# Antibody Fv design against a Dimargaritaceae thioesterase domain-containing protein

Target sequence: MPLHHVRTVFRRFIRHNGFDAAILAQLAIIEATPGRVVCQVPVQQENTNRLGTAHGGWLATIVDVAGSLSIASYGRDKTGVSVDINTSYLSAAKLGDMLTVDAVCLKLGRNLAFTQVDLKVGEKQVATGRHTKHLGGQPPHPAKPEPSS

Starting Fv (heavy chain H: and light chain L:, each numbered sequentially; unprefixed residues are the target's): VH: DVQLQESGPSLVKPSQTLSLTCSVTGDPKKNQHSSWIRKFPGNRLEYMGFVNDAEYAKYNPSLKSRISITRDTSKNQYYLDLNSVTTEDTATYYCANNLLAYWGQGTLVTVSA VL: DIVLTQSPATLSVTPGNSVSLSCRASQSIDLRVHWYQQKSHESPRLLIKYASIRESGIPSRFSGSGSGTDFTLSINSVETEDFGMYFCQQKGPFHTTFGGGTKLEIK

This is the structural model for those sequences.
Amino acid sequence: MPLHHVRTVFRRFIRHNGFDAAILAQLAIIEATPGRVVCQVPVQQENTNRLGTAHGGWLATIVDVAGSLSIASYGRDKTGVSVDINTSYLSAAKLGDMLTVDAVCLKLGRNLAFTQVDLKVGEKQVATGRHTKHLGGQPPHPAKPEPSS
Amino acid sequence: DVQLQESGPSLVKPSQTLSLTCSVTGDPKKNQHSSWIRKFPGNRLEYMGFVNDAEYAKYNPSLKSRISITRDTSKNQYYLDLNSVTTEDTATYYCANNLLAYWGQGTLVTVSA
Amino acid sequence: DIVLTQSPATLSVTPGNSVSLSCRASQSIDLRVHWYQQKSHESPRLLIKYASIRESGIPSRFSGSGSGTDFTLSINSVETEDFGMYFCQQKGPFHTTFGGGTKLEIK
Repeated sequence: MPLHHVRTVFRRFIRHNGFDAAILAQLAIIEATPGRVVCQVPVQQENTNRLGTAHGGWLATIVDVAGSLSIASYGRDKTGVSVDINTSYLSAAKLGDMLTVDAVCLKLGRNLAFTQVDLKVGEKQVATGRHTKHLGGQPPHPAKPEPSS
Repeated sequence: DVQLQESGPSLVKPSQTLSLTCSVTGDPKKNQHSSWIRKFPGNRLEYMGFVNDAEYAKYNPSLKSRISITRDTSKNQYYLDLNSVTTEDTATYYCANNLLAYWGQGTLVTVSA
Repeated sequence: DIVLTQSPATLSVTPGNSVSLSCRASQSIDLRVHWYQQKSHESPRLLIKYASIRESGIPSRFSGSGSGTDFTLSINSVETEDFGMYFCQQKGPFHTTFGGGTKLEIK
């Protein structure tokens, strides 16, 4: 149930965004439970930098998308808009490697969702990221806090 | 391991639709995507397209007007439909994973009146 | 379209000798070349990906080299099970094409 739903949400992401389709069409969602999604994606030539290792921007896009999918794994159709994406690059992934992507929704609040995404090749940690999303329509107006809050 | 097997008719008449099924057994985590490739008489290989586990498909531009590649995730099956075939579509058809590391045994389809 | 030209079309070799198979691209494809073996009545088998990375389970006598437009598959000390067709393939973001093949046969 969560796996089928997450795959449906991923299809919408890549049908409505040519950038995501161009660089993530080879991403496979292999597990999904409420709050957690595991993906695999191969490092291809177009995903590498000049040194032949996975491009940092591509890895950050995986953090973006997989974090959003971990929110969708609760059965949500919409995963909100990004507030912050933070990615730390720990070691290289090489052309031809298979990345395992483990995305966890750490907290699903009323207005905000907090996710963590870990990227590995085998046991080697390649990158880790945090992706915070606003779940509602318009973001709260910062000039109108409640007086008592 | 992953096993892929093509099935469908071995003979199709011109102007009809060629329809093939790829059945995948073994570890489903190792074949989440499927590609179709054909080999013409004379050993020429042509990549036809793929479909991923989210049902996103991408096709060879030369076939885009007549090809459809789909999947049924509940059955771990992938489907090829090629419309309006001619004798030039006679070939051995293979399904393979998205990395083209695992291939089916192939099925010969002859298009003949 | 990117055309891959393989040469020679047929290569005859005595088992134990070494051979090199050529794949030339009509324009630069960087490292986007993959090599396949297809024996009679079998499906293709991936040997080498991205010009030089040997697929798991492929014997070390197979190796690949090259970049840009000129690529080579080398087979050191050819064994009797190595005879068959060899294809190169390029995979770009929007196009996938195969070479015409080289038949490796016993001399």

Every structure and binding outcome described here was computed, not measured.

## Round 1: L:Leu31 to Tyr

L:Leu31, in CDR-L1, rested against Leu95 in a target loop. With Tyr in its place, predicted binding was reduced, and the starting design remained the baseline. The variant had no reliable pose from which to read contacts, but a long, rigid phenol may fit this spot less well than a leucine.

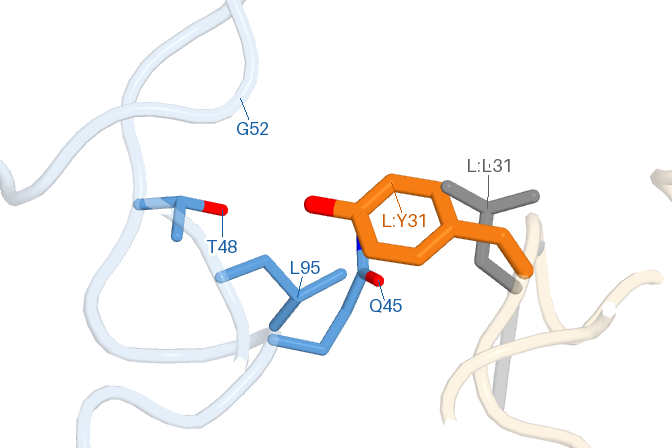
L:Leu31 to Tyr near Gln45 and Leu95, with the old side chain gray, the new one orange and target residues blue. These views use one predicted model apiece and draw its polar contacts as dashes; the text follows the consensus of the predictions, so the two can differ.

## Round 2: H:Asn52 to Ile

In CDR-H2, H:Asn52 made a hydrogen bond to the backbone of Ala25. The Ile variant was a far poorer predicted binder and was dropped. Its placement on the target was uncertain. Isoleucine is similar in size but has no polar side-chain atoms, so it probably left that backbone group without a partner.

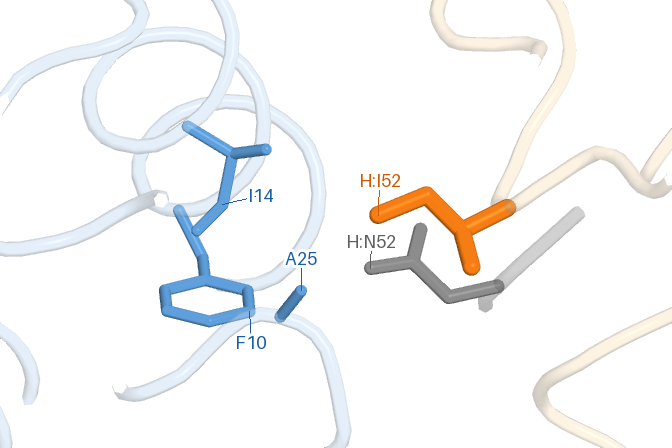
H:Asn52 to Ile, shown with Phe10, Ile14 and Ala25.

## Round 3: H:Ser33 in place of His

H:His33 of CDR-H1 lay against Gln26 and Ala28 and hydrogen-bonded to the Leu27 backbone. Changing H:His33 to Ser was predicted to weaken binding, so His stayed. No dependable pose emerged. Serine can form hydrogen bonds, but it is probably too short to reach the same backbone or cover the surface that the imidazole did.

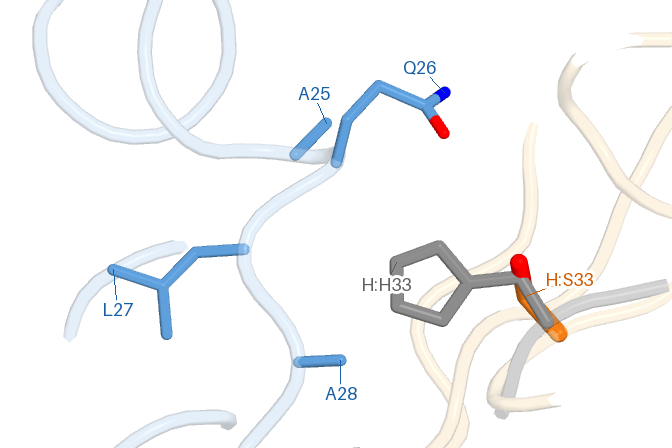
H:His33 to Ser beside the target segment from Ala25 to Ala28.

## Round 4: H:Asp53 to Ser

H:Asp53, in CDR-H2, formed a salt bridge with Arg7 on a target helix, packed against Arg7 and Ala28, and hydrogen-bonded to the Ile29 backbone. Predicted binding was much weaker with Ser, and the baseline stood. The complex could not be modelled with confidence. Losing the carboxylate was the likely cause, since a neutral hydroxyl cannot balance the arginine's charge.

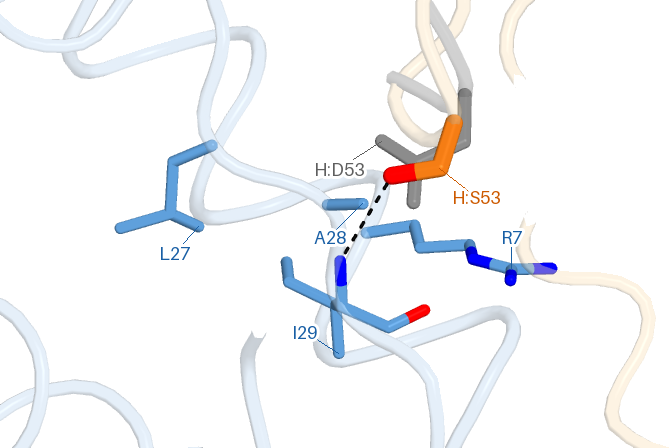
H:Asp53 to Ser, with Arg7, Ala28 and Ile29 nearby.

## Round 5: H:Asn98 to Tyr

H:Asn98 in CDR-H3 met the target through a hydrogen bond to Gln26. The replacement improved predicted binding and became the baseline. H:Tyr98 gave up that bond, but packed against both Gln26 and Gln44 and hydrogen-bonded to Gln44. Tyrosine seemed to suit these loop glutamines because it offers a broad face for packing and a polar tip for an amide.

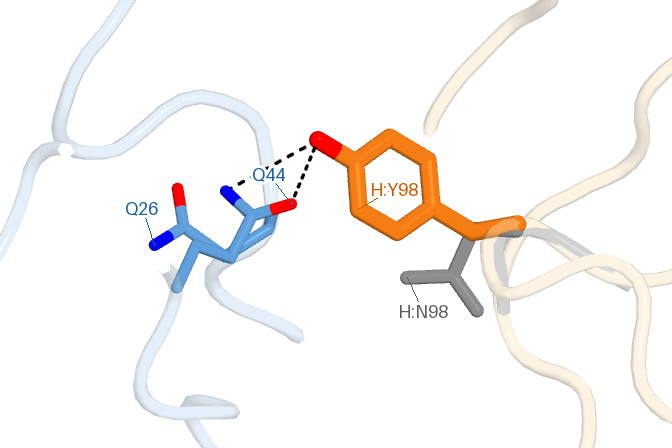
H:Asn98 to Tyr, shown with Gln26 and Gln44.

## Round 6: H:Ala54 to Tyr

In the new baseline, H:Ala54 of CDR-H2 sat against the helical residues Arg7 and Arg11. The Tyr variant was far inferior by the score and was set aside. It had no trustworthy pose. A methyl group already reached the helix, so there may have been no room for an aromatic ring.

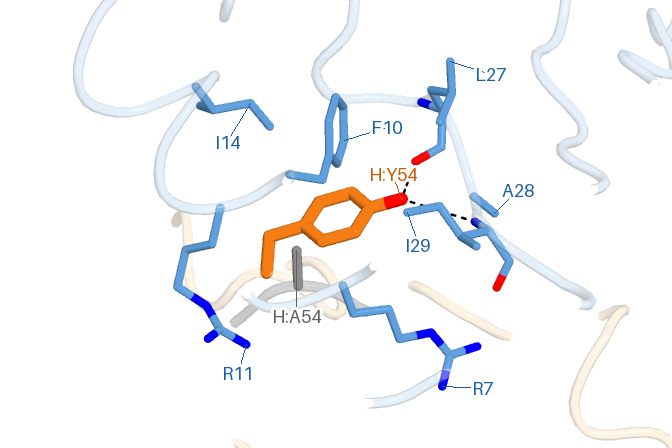
H:Ala54 to Tyr among Arg7, Phe10, Arg11 and Ile14.

## Round 7: H:Ala54 to Glu

The same alanine, touching Arg7 and Arg11, was next changed to Glu. Predicted binding fell sharply, and Ala was kept. Again the pose was unresolved. An acid beside arginines looks attractive, but H:Asp53 and H:Glu55 already flanked this position. The longer side chain may have crowded the helix, as suspected for Tyr, while also concentrating negative charge in the loop.

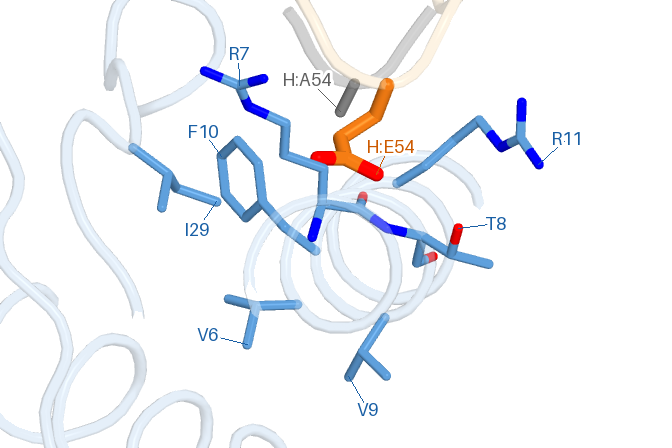
H:Ala54 to Glu, shown with Arg7, Phe10 and Arg11.

## Round 8: H:Asp53 to Phe and L:Asp30 to Thr

H:Asp53 held Arg7 through packing and a salt bridge and bonded to the Ile29 backbone, while L:Asp30 in CDR-L1 touched Gln45. Together the replacements were predicted to weaken binding greatly, and neither was retained. The model gave no reliable arrangement. Removing the H:Asp53 charge would fit the result with Ser in round 4, but the effect of L:Thr30 could not be separated out.

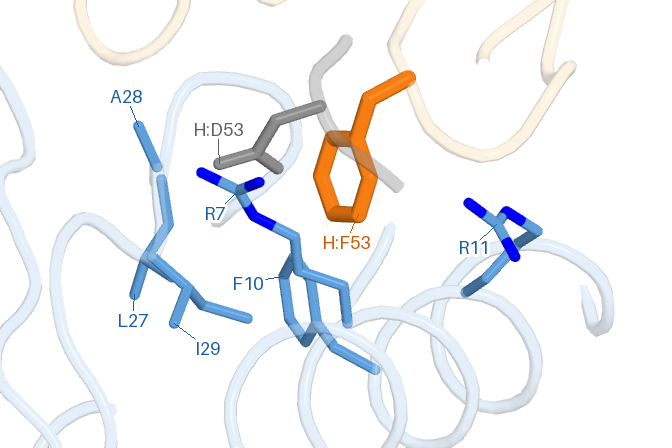
H:Asp53 to Phe near Arg7, Ala28 and Ile29.

## Round 9: H:Tyr56 to Phe

The ring of H:Tyr56, in CDR-H2, lay on a nonpolar patch formed by Ile14, Ala21 and Ala25. Predicted binding was essentially unchanged with Phe, so the baseline kept Tyr. H:Phe56 covered the same patch and also touched Arg15. This suggested that the ring did most of the work and the hydroxyl added little at this stage.

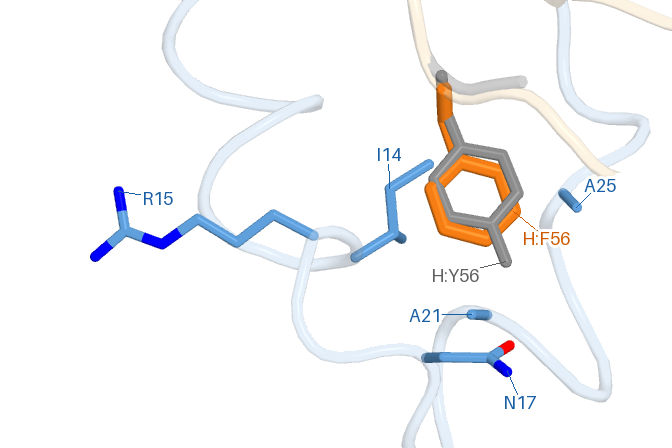
H:Tyr56 to Phe, shown with Ile14, Arg15, Ala21 and Ala25.

## Round 10: H:Asn31 to Tyr and L:Tyr50 to Trp

H:Asn31 in CDR-H1 had no persistent contact with the target, whereas L:Tyr50 in CDR-L2 packed against Gln44, Leu95 and Gly96. The double variant was a better predicted binder, and both replacements entered the baseline.

H:Tyr31 likewise made no lasting contact. L:Trp50 kept Gln44 and Leu95 and exchanged Gly96 for Gln45, and the backbone of L:Leu31 gained a hydrogen bond to Gln45. The larger ring may have helped seat the light chain, but this round could not assign the gain to either replacement.

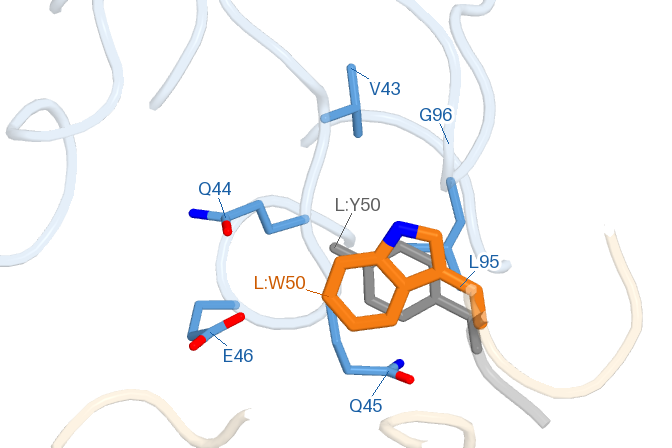
L:Tyr50 to Trp beside Gln44, Gln45, Leu95 and Gly96.

## Round 11: H:Ala54 to Val

H:Ala54 now touched Phe10 as well as Arg7 and Arg11. With Val, predicted binding was weaker, and the replacement was rejected.

H:Val54 kept those contacts, reached Ile14 and made a backbone hydrogen bond to Arg11. However, H:Asp53 lost its packing on Arg7, and H:Glu55 its packing on Arg11. Even modest extra bulk appeared to push the neighbors off the helix, consistent with the heavier penalties for the larger Tyr and Glu.

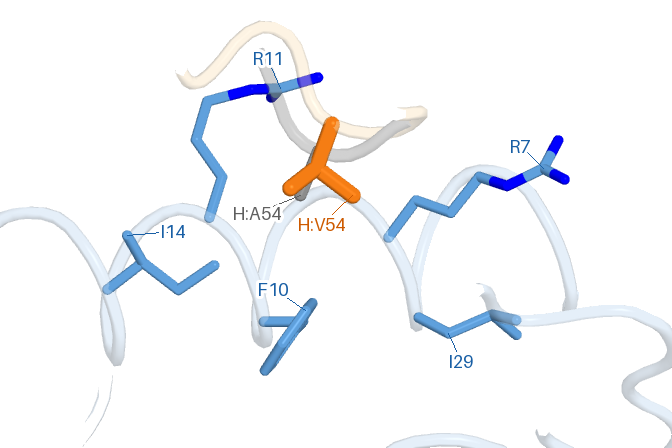
H:Ala54 to Val among Arg7, Phe10, Arg11 and Ile14.

## Round 12: H:Ala54 to Glu and L:Trp50 to Tyr

H:Ala54 lay against Arg7, Phe10 and Arg11, and L:Trp50 against Gln44, Gln45 and Leu95. Changing both greatly reduced predicted binding, leaving the baseline as it was. No credible pose was found. H:Glu54 alone had carried a large penalty in round 7 and could account for this result, so little was learned about L:Tyr50.

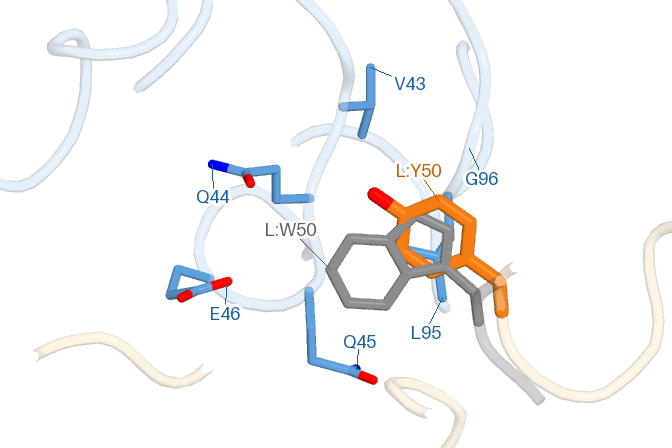
L:Trp50 to Tyr, shown with Gln44, Gln45, Leu95 and Gly96.

## Round 13: H:Glu55 to Ala

H:Glu55 of CDR-H2 packed against Arg11 and formed a salt bridge with it, while its backbone hydrogen-bonded to Arg15. The Ala variant was inferior by the score, so Glu stayed. H:Ala55 still touched Arg11, but the salt bridge and the Arg15 bond were gone, and H:Ala54 lost contact with Phe10. The charge pair probably helped hold the loop against this basic helix.

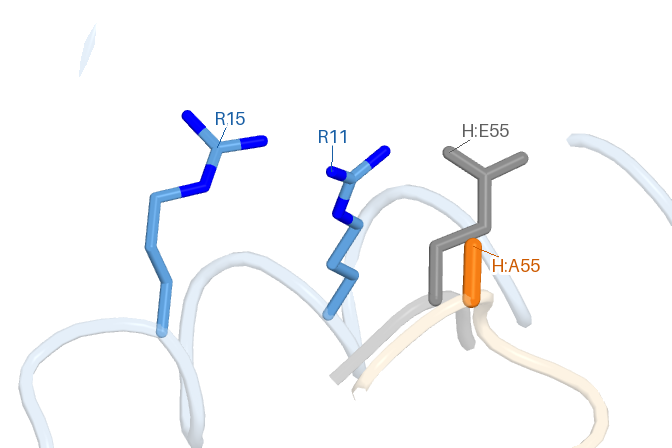
H:Glu55 to Ala next to Arg11 and Arg15.

## Round 14: H:Phe50 to Trp

H:Phe50, in CDR-H2, rested on Ala25. Predicted binding was stronger with Trp, and this variant became the baseline. H:Trp50 still touched only Ala25, while H:Asp53 lost its hydrogen bond to the Ile29 backbone and H:Glu55 no longer packed against Arg11. These contacts did not explain the gain. The indole may have covered Ala25 more fully or supported the neighboring loops.

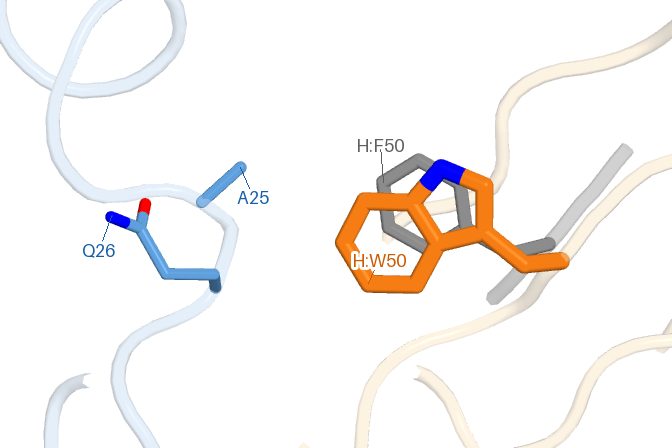
H:Phe50 to Trp beside Ala25 and Gln26.

## Round 15: L:Arg32 to Trp

In CDR-L1, L:Arg32 lay against Gln45 and formed a salt bridge with Glu46, both in a helical part of the target. Trp made the design a much poorer predicted binder and was not adopted. The binding mode was left undefined. A rigid, neutral indole cannot replace the charge pairing with Glu46 and may also have fitted badly on this polar surface.

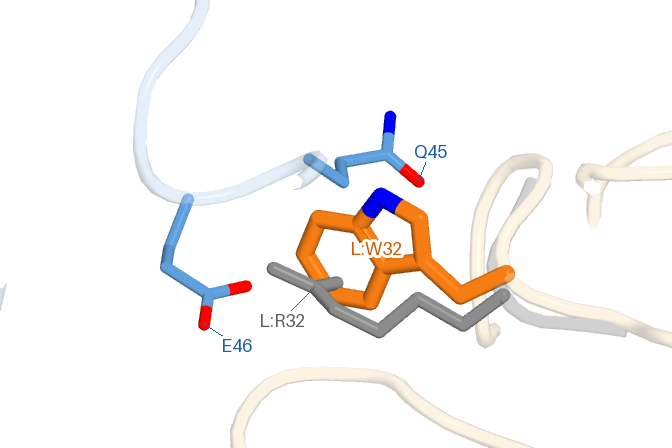
L:Arg32 to Trp, shown with Gln45 and Glu46.

## Round 16: L:Trp50 to Tyr

L:Trp50, which packed against Gln44, Gln45 and Leu95, was changed back to Tyr on its own. Predicted binding stayed about level, and the baseline kept Trp. L:Tyr50 touched Leu95 and Gly96 but neither glutamine. Either ring therefore seemed adequate in this background, which cautioned against crediting the round 10 gain to L:Trp50 alone.

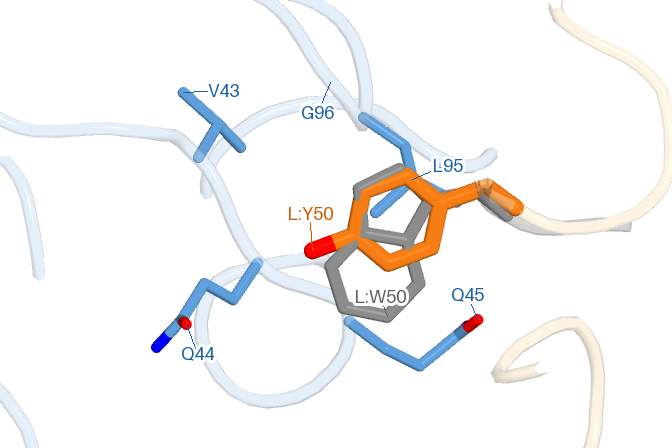
L:Trp50 to Tyr near Gln44, Gln45, Leu95 and Gly96.

## The final design and what the target favors

The best design was the baseline from round 14, which carried H:Asn31 to Tyr, H:Phe50 to Trp, H:Asn98 to Tyr and L:Tyr50 to Trp. Its predicted binding was far stronger than that of the starting design, and its interface was modelled with confidence.

Final sequences: VH: DVQLQESGPSLVKPSQTLSLTCSVTGDPKKYQHSSWIRKFPGNRLEYMGWVNDAEYAKYNPSLKSRISITRDTSKNQYYLDLNSVTTEDTATYYCANYLLAYWGQGTLVTVSA VL: DIVLTQSPATLSVTPGNSVSLSCRASQSIDLRVHWYQQKSHESPRLLIKWASIRESGIPSRFSGSGSGTDFTLSINSVETEDFGMYFCQQKGPFHTTFGGGTKLEIK

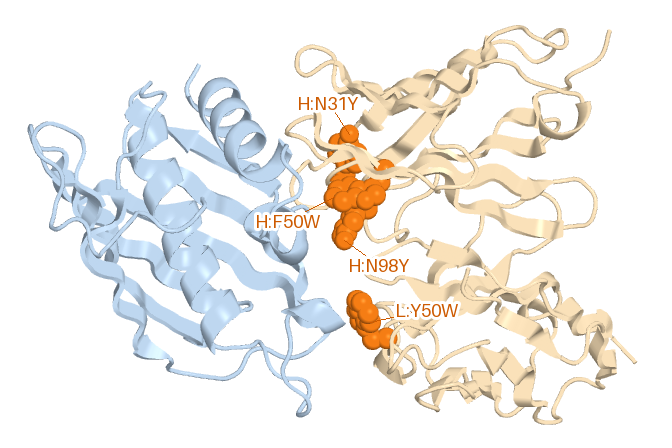
The whole final complex, with the target pale blue, the binder pale orange and side chains that differ from the start as orange spheres.

Along the target's basic helix, the predictions favored an acid, a small residue and another acid: H:Asp53 paired with Arg7, H:Ala54 close against the helix, and H:Glu55 paired with Arg11. The stretch from Ala25 to Ala28 favored side chains able to hydrogen-bond to its backbone, namely H:Asn52 and H:His33. On the light chain, they favored L:Arg32 opposite Glu46 and L:Leu31 against Leu95. H:Lys29 also paired with Glu31, and H:Leu99 touched Pro42, though neither was varied.

Aromatic rings were favored at H:Tyr98, across Gln26 and Gln44, and at H:Trp50, over Ala25. Tyr and Phe served about equally at H:56 on the Ile14 patch, although the tyrosine hydrogen-bonded to Asn17 in the final model. Trp and Tyr were similarly interchangeable at L:50 beside Leu95.

The predictions argued against enlarging H:Ala54, even with a complementary charge, and against placing Tyr at L:31. They also disfavored giving up the tested salt bridges or the side chains that bonded to the target's backbone.